The target is single-stranded DNA-binding protein 1 from Clostridium.

Target sequence: MNKILLIGRMTKNPSIKQIETTGNNRCNFTIAVNRRVRNTNGENEADFIPVTVWGKTAENVARYMKKGYLVGVSGRLQVRTYQDVDGNRKYITEVVGEEVQFLETKKEAV

Starting antibody Fv, with each chain numbered sequentially: VH: EVQLQQSGPELVKPGASVKMSCKASGYTKTLLVIHWVKQKPGQGLEWIGYIVLAAGITKYNEKFKGKATLTSDKSSSTAYMELSSLTSEDSAVYYCARINFSSYWGQGTLVTVSA VL: DIVMTQSPATLSVTPGDRVSLSCRASQSIGGFLHWYRQKSHESPRLLIKYASESVSGIPSRFSGSGSGSDFTLSINSVEPEDVGVYYCQNLVGLPYTFGSGTKLEIK

Backbone model:
């Protein structure tokens, strides 16, 4: 089983691109997910998690979601490999969103 | 396609509590967010709150804090709402719904508080 | 709270009429508004999402317009099955308030 569930706030307006070879839409965005504990300075920390979505989900995210919105993401982890300029194998772990749900608009600025 | 099945009607006494359910079925690869809505007889719709089933995260309309408690059982895809300290003002149909990009409403649960 | 004001409260029409229902938000909500119809003894049904986007399975005679604080649901040729109460819903801030509704009835 490969499943991930995230709730967090959009850090920027999402970006969408249409893939020329397939015509499929891809949308990339990052969500800030608060950690449960404060750091040694008494501040809440967040994980900034990049998410990629495709197709109709990409269209919906790009159309309706904006910086600061609280969203829910369900999807899977995907690991890609590539070689760097020195020939070393590198791994990239990515979240591929299967569904994204709007939960609330941005909070009043602090 | 998600379907929402709500528990049956409740007849309860003032001062008591009632707990109703909303079971999601038909579509399983999702982060389910269930909204709850009140409708008194012959009146409009009033948003109560939502719950994110998998995480148990809740948000409430301030008007319903202390009156409604939202919980979930993620293993059964079921959301629950408990109403406490019932009065005649709580007599209503209560809907569960998924609202954002698609909209699916349960059939409603009638709660009648009889004096 | 964002107050959603609907008008008229009741609208009596003849089948085939073009009608417009108004919804006004007490502050700007952009395009974050849903329209619903509730028939007697039924759950509400989504007609228009995000102010103007069509919903699968909803007749094309229903359309929505507006942005910011002033929104309109249009029915370009009312049918007898359109009888019911129409609600708008704010999707911007907590609480996600509904309007008071417009009752549509056939003369």
């Amino acid at each position: 089983m490969n499943k991930i569930l995230l709730i967090g706030r959009m850090t920027k307006n999402p970006s969408i691109k249409q893939i020329e070879t397939t015509g499929n839409n891809r949308c990339n965005f990052t969500i800030a997910v608060n950690r449960r504990v404060r750091n040694t300075n008494g501040e809440n920390e967040a994980d900034f998690i990049p998410v990629t979505v495709w197709g109709k989900t990409a269209e919906n995210v790009a159309r309706y979601m904006k910086k600061g919105y609280l969203v829910g993401v369900s999807g899977r982890l995907q690991v890609r490999t590539y070689q760097d300029v020195d020939g070393n194998r590198k791994y990239i772990t990515e979240v591929v969103g299967e569904e994204v749900q709007f939960l609330e608009t941005k909070k009043e600025a602090v | 396609e998600v379907q929402l099945q709500q528990s049956g009607p409740e007849l309860v006494k003032p001062g008591a509590s009632v707990k109703m359910s909303c079971k999601a079925s038909g579509y399983t690869k999702t982060l389910l967010v269930i909204h709850w809505v009140k409708q008194k007889p012959g009146q409009g719709l009033e948003w109560i709150g939502y719950i994110v089933l998998a995480a148990g995260i809740t948000k409430y309309n301030e008007k319903f804090k202390g009156k409604a408690t939202l919980t979930s059982d993620k293993s059964s895809s079921t959301a629950y709402m408990e109403l406490s300290s019932l009065t005649s003002e709580d007599s209503a149909v209560y809907y569960c719904a998924r609202i954002n990009f698609s909209s699916y409403w349960g059939q409603g649960t009638l709660v009648t508080v009889s004096a | 709270d964002i107050v959603m004001t609907q008008s008229p409260a009741t609208l009596s029409v003849t089948p085939g009429d073009r009608v417009s229902l108004s919804c006004r938000a007490s502050q700007s909500i952009g395009g974050f508004l849903h329209w619903y119809r509730q028939k007697s003894h039924e759950s509400p049904r989504l007609l228009i999402k995000y102010a103007s986007e069509s919903v699968s399975g909803i007749p094309s005679r229903f359309s929505g317009s507006g942005s910011g604080s002033d929104f309109t649901l249009s029915i370009n040729s009312v049918e007898p099955e359109d009888v019911g109460v129409y609600y708008c819903q704010n999707l911007v801030g907590l609480p996600y308030t509904f309007g008071s509704g417009t009752k549509l009835e056939i003369k």

All structures and binding effects described here are inferred by computation, not observed in experiments.

## Design 1: heavy 100 and 101

Heavy N100->G with heavy F101->Y gives a predicted loss. In the starting antibody, which is the first template, heavy N100 packs against target F102 and hydrogen-bonds to its backbone, while heavy F101 rests on target N60, Y64 and M65. The edited antibody cannot be placed reliably, so its contacts are unknown. Glycine removes a side chain and may loosen CDR-H3, but the edits are not tested separately.

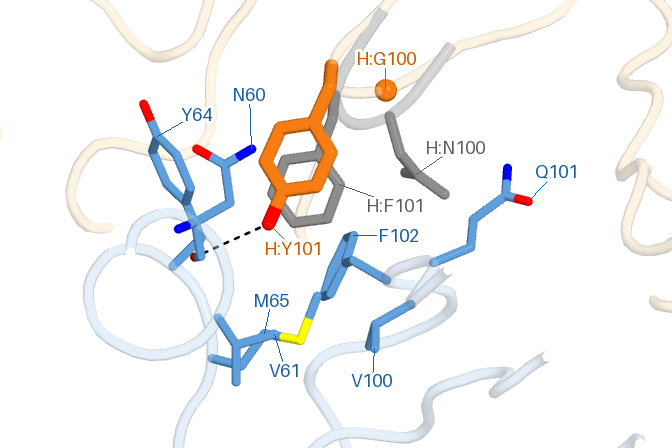
Heavy N100->G and F101->Y near target N60, Y64, M65 and F102, with old side chains gray, new ones orange and target residues blue. Each close-up shows one of several predicted models, with close polar atoms joined by dashes; only those that persist from model to model count as bonds in the text.

## Design 2: heavy 50, light 91 and 93

The combination of heavy Y50->M, light L91->R and light G93->P is computed to be unfavorable. The original residues only graze the target, at L70 and along F102 to T105, and no dependable binding geometry emerges for their replacements. Such faint contacts do not explain the loss. A new charge and a proline might distort CDR-L3.

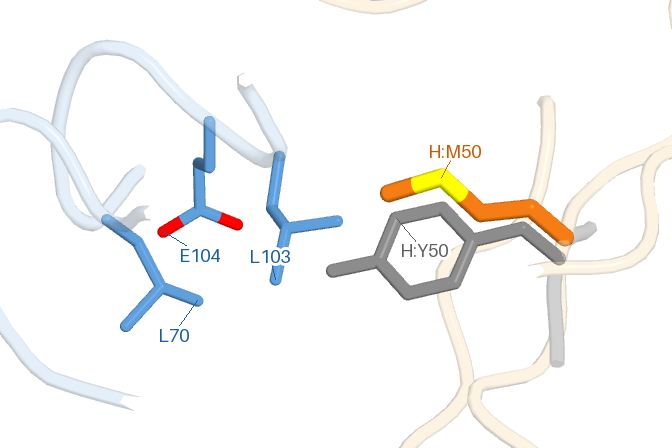
Heavy Y50->M beside target L70, L103 and E104.

## Design 3: heavy 31 and 54, light 94

Heavy L31->Y, heavy A54->V and light L94->H are together predicted to impair binding. Heavy L31 fits against target L5 and G72, and its backbone hydrogen-bonds to target Q101. The other two positions just brush target L5 and E104, respectively. Every replacement is larger, so crowding is plausible, but the new complex is too uncertain to show it.

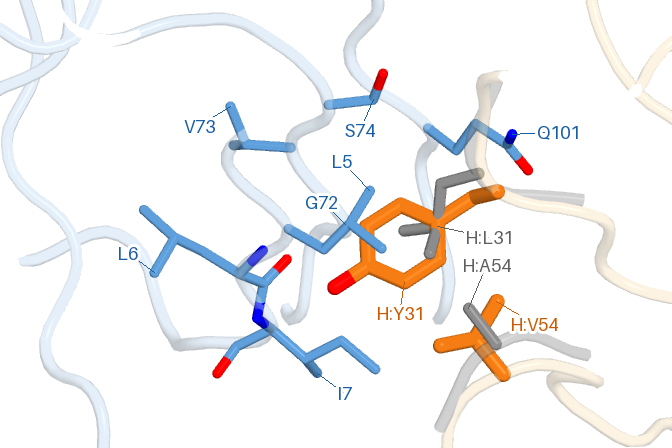
Heavy L31->Y and A54->V around target L5, G72 and Q101.

## Design 4: heavy 31 and 59, light 50

For heavy L31->V, heavy K59->M and light Y50->H, the predicted effect is negative. Again there is no trustworthy pose to inspect. Methionine cannot keep the salt bridge from heavy K59 to target E104, valine has less reach toward target L5 and G72, and histidine offers target Y64 a smaller ring. Any of these could contribute.

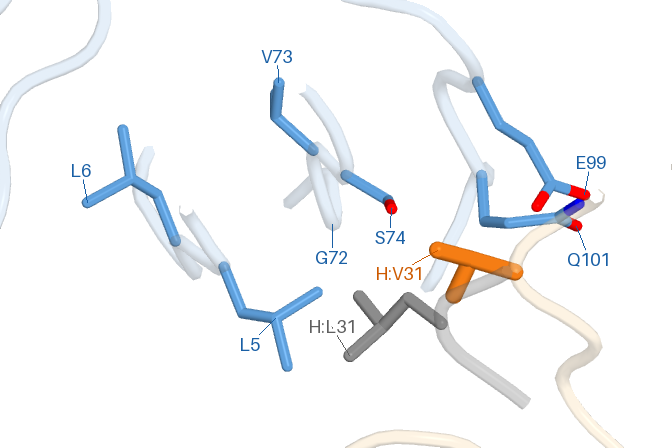
Heavy L31->V near target L5, G72, E99 and Q101.

## Design 5: heavy 101, light 96

Heavy F101->T plus light Y96->M leaves predicted binding about the same, so the template stays. Threonine gives up the packing on target N60, Y64 and M65, and methionine drops the hydrogen bond to the target L103 backbone. Heavy V52 and I57 also lose packing, while light L94 gains contact with target E104. The contacts do not explain why this costs so little.

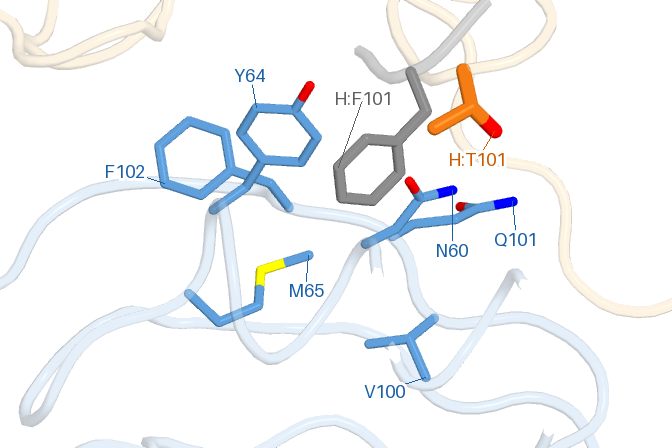
Heavy F101->T facing target N60, Y64 and M65.

## Design 6: light 32, 53 and 92

Light F32->Y, E53->M and V92->F are computed to be roughly neutral and are not kept. Light Y32 adds hydrogen bonds to target Y69 and the target Y64 backbone, and light F92 adds packing on target T105. However, methionine forfeits the salt bridge to target R63 and the hydrogen bond to target Y64, and heavy N100 stops packing on target F102. The gains and losses may cancel.

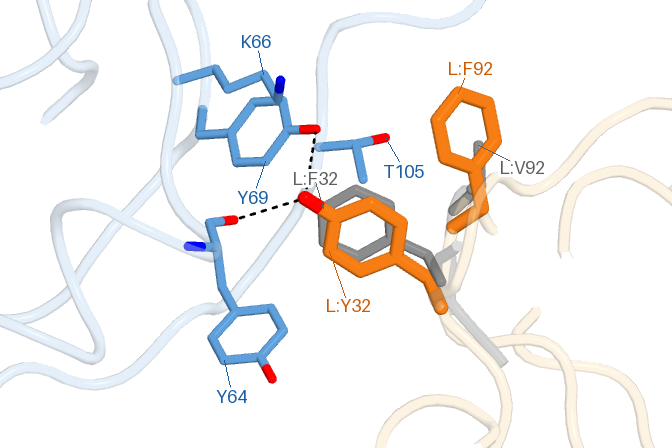
Light F32->Y and V92->F with target Y64, Y69 and T105.

## Design 7: heavy 100, light 92

Heavy N100->Q with light V92->Q gives a predicted gain and becomes the template. Longer by a methylene, heavy Q100 keeps the hydrogen bond to the target F102 backbone and packs on both Q101 and F102. Light Q92 loses the backbone hydrogen bond that valine makes to target T105.

Elsewhere, heavy L31 reaches target E99, heavy Y50 bonds to the target L103 backbone, and light Y50 meets target F102. A closer fit along this strand is a likely explanation, though neither edit can be credited alone.

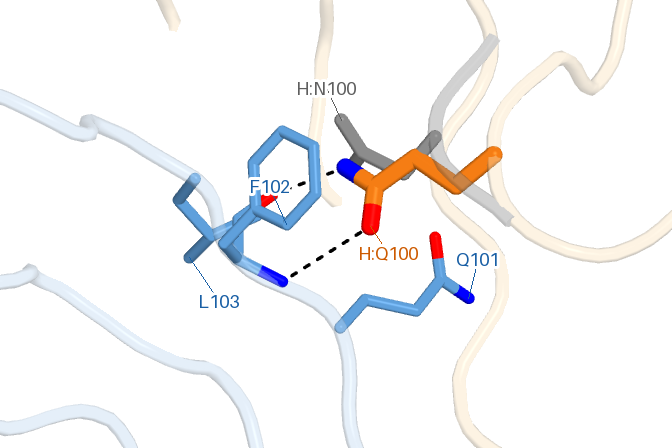
Heavy N100->Q alongside target Q101, F102 and L103.

## Design 8: position 50 in both chains

Pairing heavy Y50->K with light Y50->H is predicted to impair binding. Lysine still hydrogen-bonds to the target L103 backbone but no longer packs on that residue. Histidine holds target Y64 but lets go of F102, and the salt bridge from light E53 to target R63 disappears. The tyrosines seem to supply broad packing surfaces that these more polar residues cannot match.

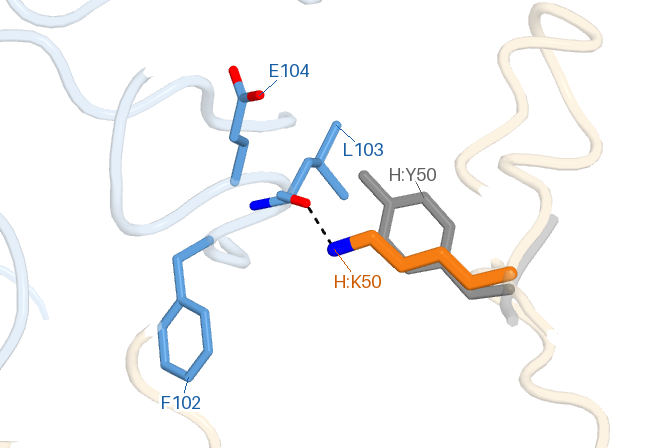
Heavy Y50->K next to target F102, L103 and E104.

## Design 9: heavy 29 and 30, light 92

Heavy K29->G, heavy T30->D and light Q92->Y produce no clear predicted change, and the template stands. Heavy D30 adds a salt bridge to target K3 and a backbone hydrogen bond to target E99, while light Y92 packs on and bonds to target T105. Against that, target E99 loses its packing with heavy K29 and its salt bridge with heavy R98. This looks like an even trade.

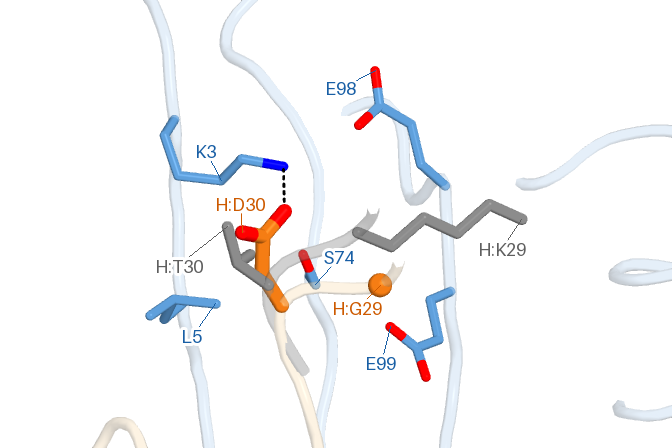
Heavy T30->D and K29->G near target K3 and E99.

## Design 10: heavy 100, light 52 and 96

With heavy Q100->E, light S52->T and light Y96->F, the predicted effect is negative. Heavy E100 only skims target Q101 and F102, and the hydrogen bond to the F102 backbone is gone. Glutamate has glutamine's shape but carries a charge and lacks the amide donor, which may suit this strand poorly. Light F96 gains packing on target F102, and light 52 has no lasting contact either way.

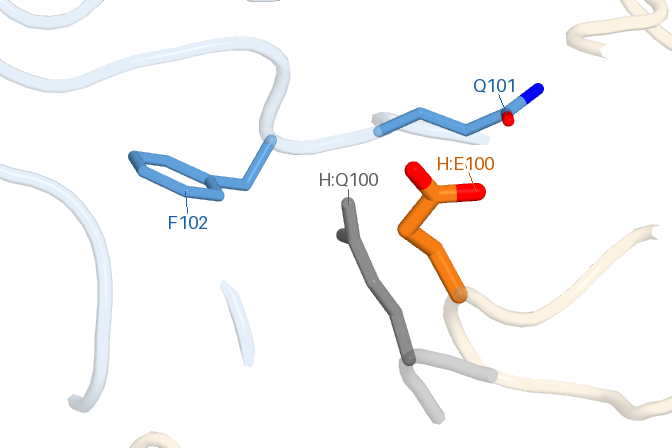
Heavy Q100->E beside target Q101 and F102.

## Design 11: heavy 33, light 50

Heavy V33->L together with light Y50->G is computed to be unfavorable. Leucine packs on target L103 as valine does. Glycine removes the ring that lies against target Y64 and F102, and light F32 also loses F102. The missing aromatic surface is the likelier cause, and a new salt bridge from light E53 to target K56 apparently does not make up for it.

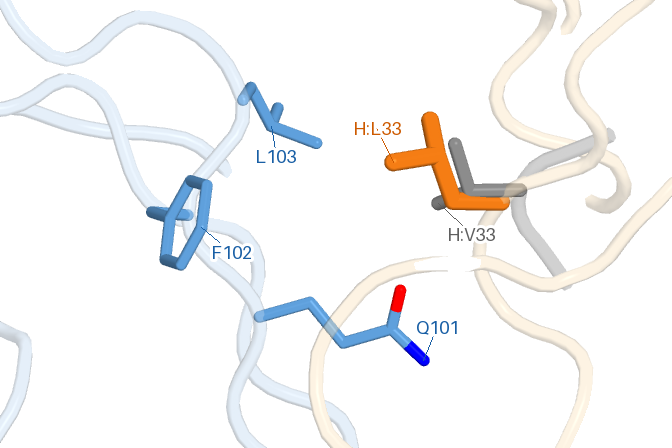
Heavy V33->L with target Q101, F102 and L103.

## Design 12: heavy 29, light 32

Heavy K29->G and light F32->Y are predicted to improve binding, and both enter the template. Light Y32 keeps the ring contacts with target Y64 and F102, adds packing on Y69, and hydrogen-bonds to Y69 and the Y64 backbone. Heavy G29 gives up packing on target E99.

The added hydroxyl is an appealing explanation, since it gains polar partners without sacrificing the ring. The same bonds appear in the neutral design 6, where losing light E53 may offset them. Glycine could also help by relaxing CDR-H1.

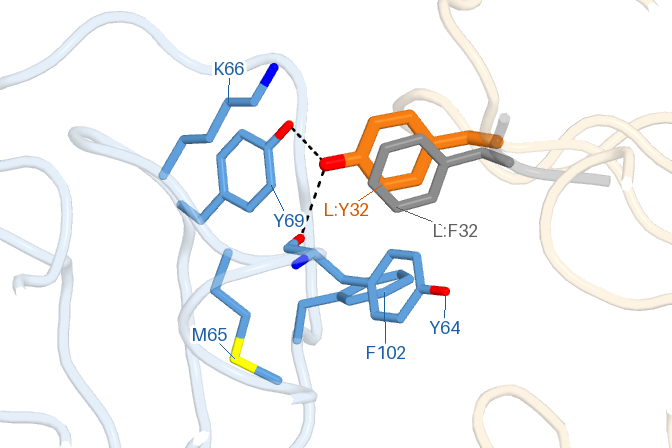
Light F32->Y among target Y64, Y69 and F102.

## Design 13: heavy 57, light 92

The predicted effect of heavy I57->Y with light Q92->Y is neutral, and neither is carried forward. Heavy Y57 extends its packing from target I7 to L70, and light Y92 lies against target T105, bonding through its own backbone. Meanwhile, hydrogen bonds from heavy L31 to target Q101 and from heavy Y50 to target L103 vanish. The larger rings appear to redistribute contacts without improving the fit.

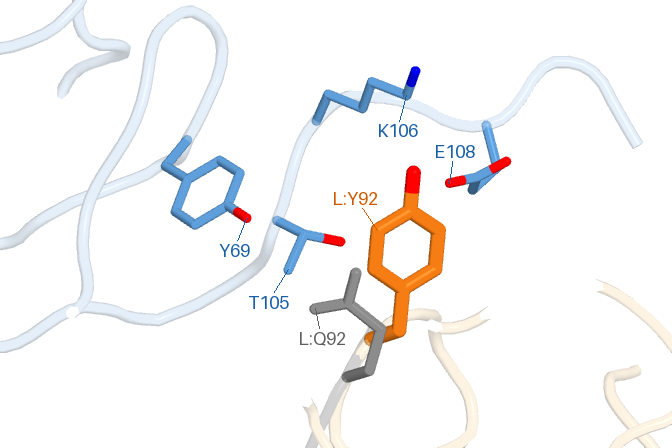
Light Q92->Y near target Y69, T105 and K106.

## Design 14: heavy 50, light 91

Heavy Y50->W plus light L91->F brings a large predicted loss. Locally, little looks amiss: tryptophan keeps the packing and hydrogen bond at target L103, and phenylalanine gains packing on target F102. Yet heavy L31, V33 and I57 lose their packing on target V100, Q101 and I7, respectively. The added bulk may shift how the heavy chain sits.

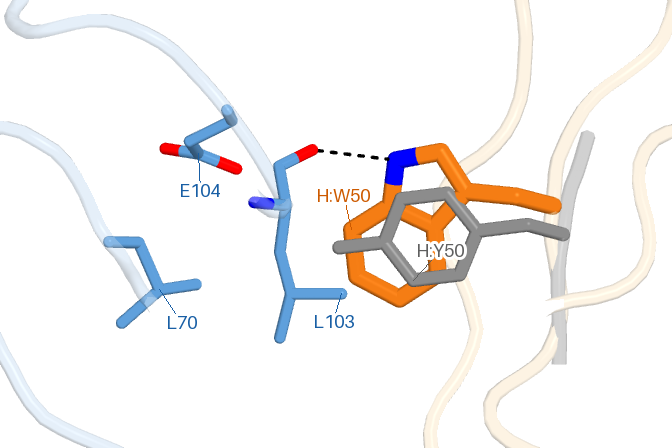
Heavy Y50->W beside target L70, L103 and E104.

## Design 15: heavy 101, light 31 and 96

The set of heavy F101->Y, light G31->F and light Y96->W is computed to be favorable and becomes the template. Heavy Y101 retains the packing on target N60, Y64 and M65 and adds a hydrogen bond to the target V100 backbone. Light F31 packs on target Y64, where glycine has no stable contact, while light Y32 trades its Y64 packing for target T105. Light W96, like the tyrosine, only grazes target F102.

The first two edits offer the clearest new contacts, but none is isolated. Heavy F101->Y also occurs in design 1, which suggests that the loss there comes from the accompanying glycine or the different background.

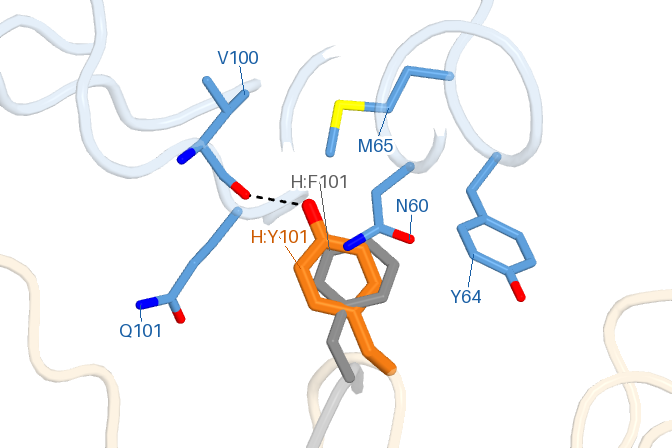
Heavy F101->Y with target N60, Y64, M65 and V100.

## Design 16: heavy 29 and 52

Heavy G29->I with heavy V52->Y has a strongly negative predicted effect. Isoleucine finds no lasting target contact, and tyrosine packs on the same target residues as valine, I7 and L103. Heavy T30 loses its packing on target K3, heavy L31 its backbone hydrogen bond to target Q101, and light Y50 its packing on target F102. Either larger side chain may push neighboring loops out of place.

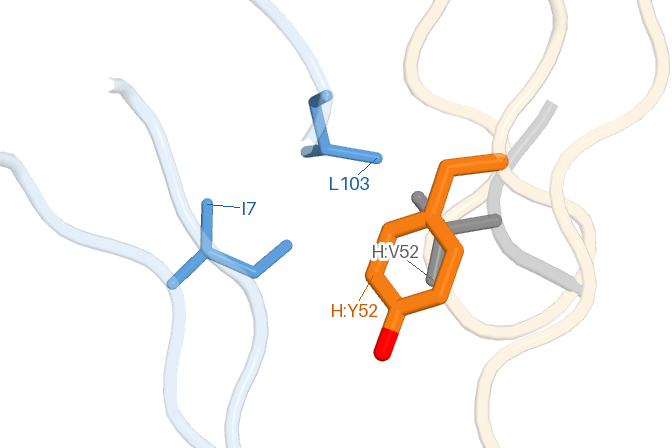
Heavy V52->Y against target I7 and L103.

## What the predictions favor

Design 15 is the best overall, with a large predicted gain over the start and a moderately confident modelled interface. It carries heavy K29->G, N100->Q and F101->Y, along with light G31->F, F32->Y, V92->Q and Y96->W.

Its sequence: VH: EVQLQQSGPELVKPGASVKMSCKASGYTGTLLVIHWVKQKPGQGLEWIGYIVLAAGITKYNEKFKGKATLTSDKSSSTAYMELSSLTSEDSAVYYCARIQYSSYWGQGTLVTVSA VL: DIVMTQSPATLSVTPGDRVSLSCRASQSIGFYLHWYRQKSHESPRLLIKYASESVSGIPSRFSGSGSGSDFTLSINSVEPEDVGVYYCQNLQGLPWTFGSGTKLEIK

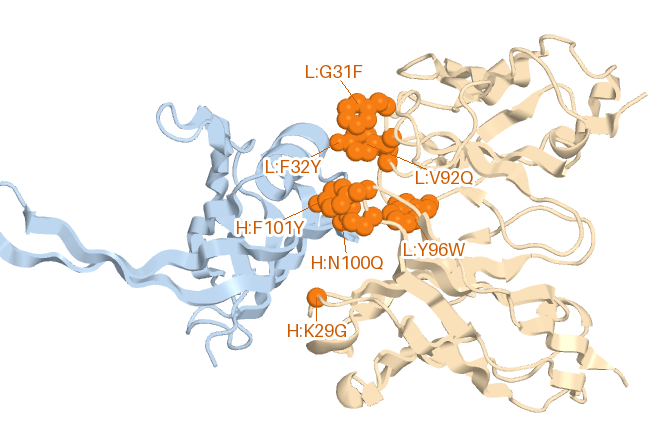
The whole final complex, with the target pale blue, the binder pale orange and side chains that differ from the start as orange spheres.

Along the target strand from E99 to E104, the predictions favor close packing supported by hydrogen bonds. Heavy 100 does best as a neutral glutamine lying on target Q101 and F102. Leucine at heavy 31 packs beside target G72 and V73 while its backbone bonds to target E99 and Q101. Compact hydrophobic residues at heavy 33, 52 and 57, plus tyrosine at heavy 50, cover the patch formed by target I7 and L103.

Around target Y64, the preference is for aromatic side chains at heavy 101 and light 31, 32 and 50. Tyrosine suits heavy 101 and light 32, where a hydroxyl can reach the target backbone. Glutamate at light 53 pairs with target R63, and CDR-L3 holds target T105 through hydrogen bonds, with several side chains tolerated at light 92.

The predictions disfavor designs that shrink light Y50, replace heavy L31 or Y50, or put glycine or glutamate at heavy 100. The largest predicted losses come with added bulk, at heavy 50 with light 91 and at heavy 52 with heavy 29. Because these edits are all tested in groups, the warnings are firmer for the combinations than for any single residue.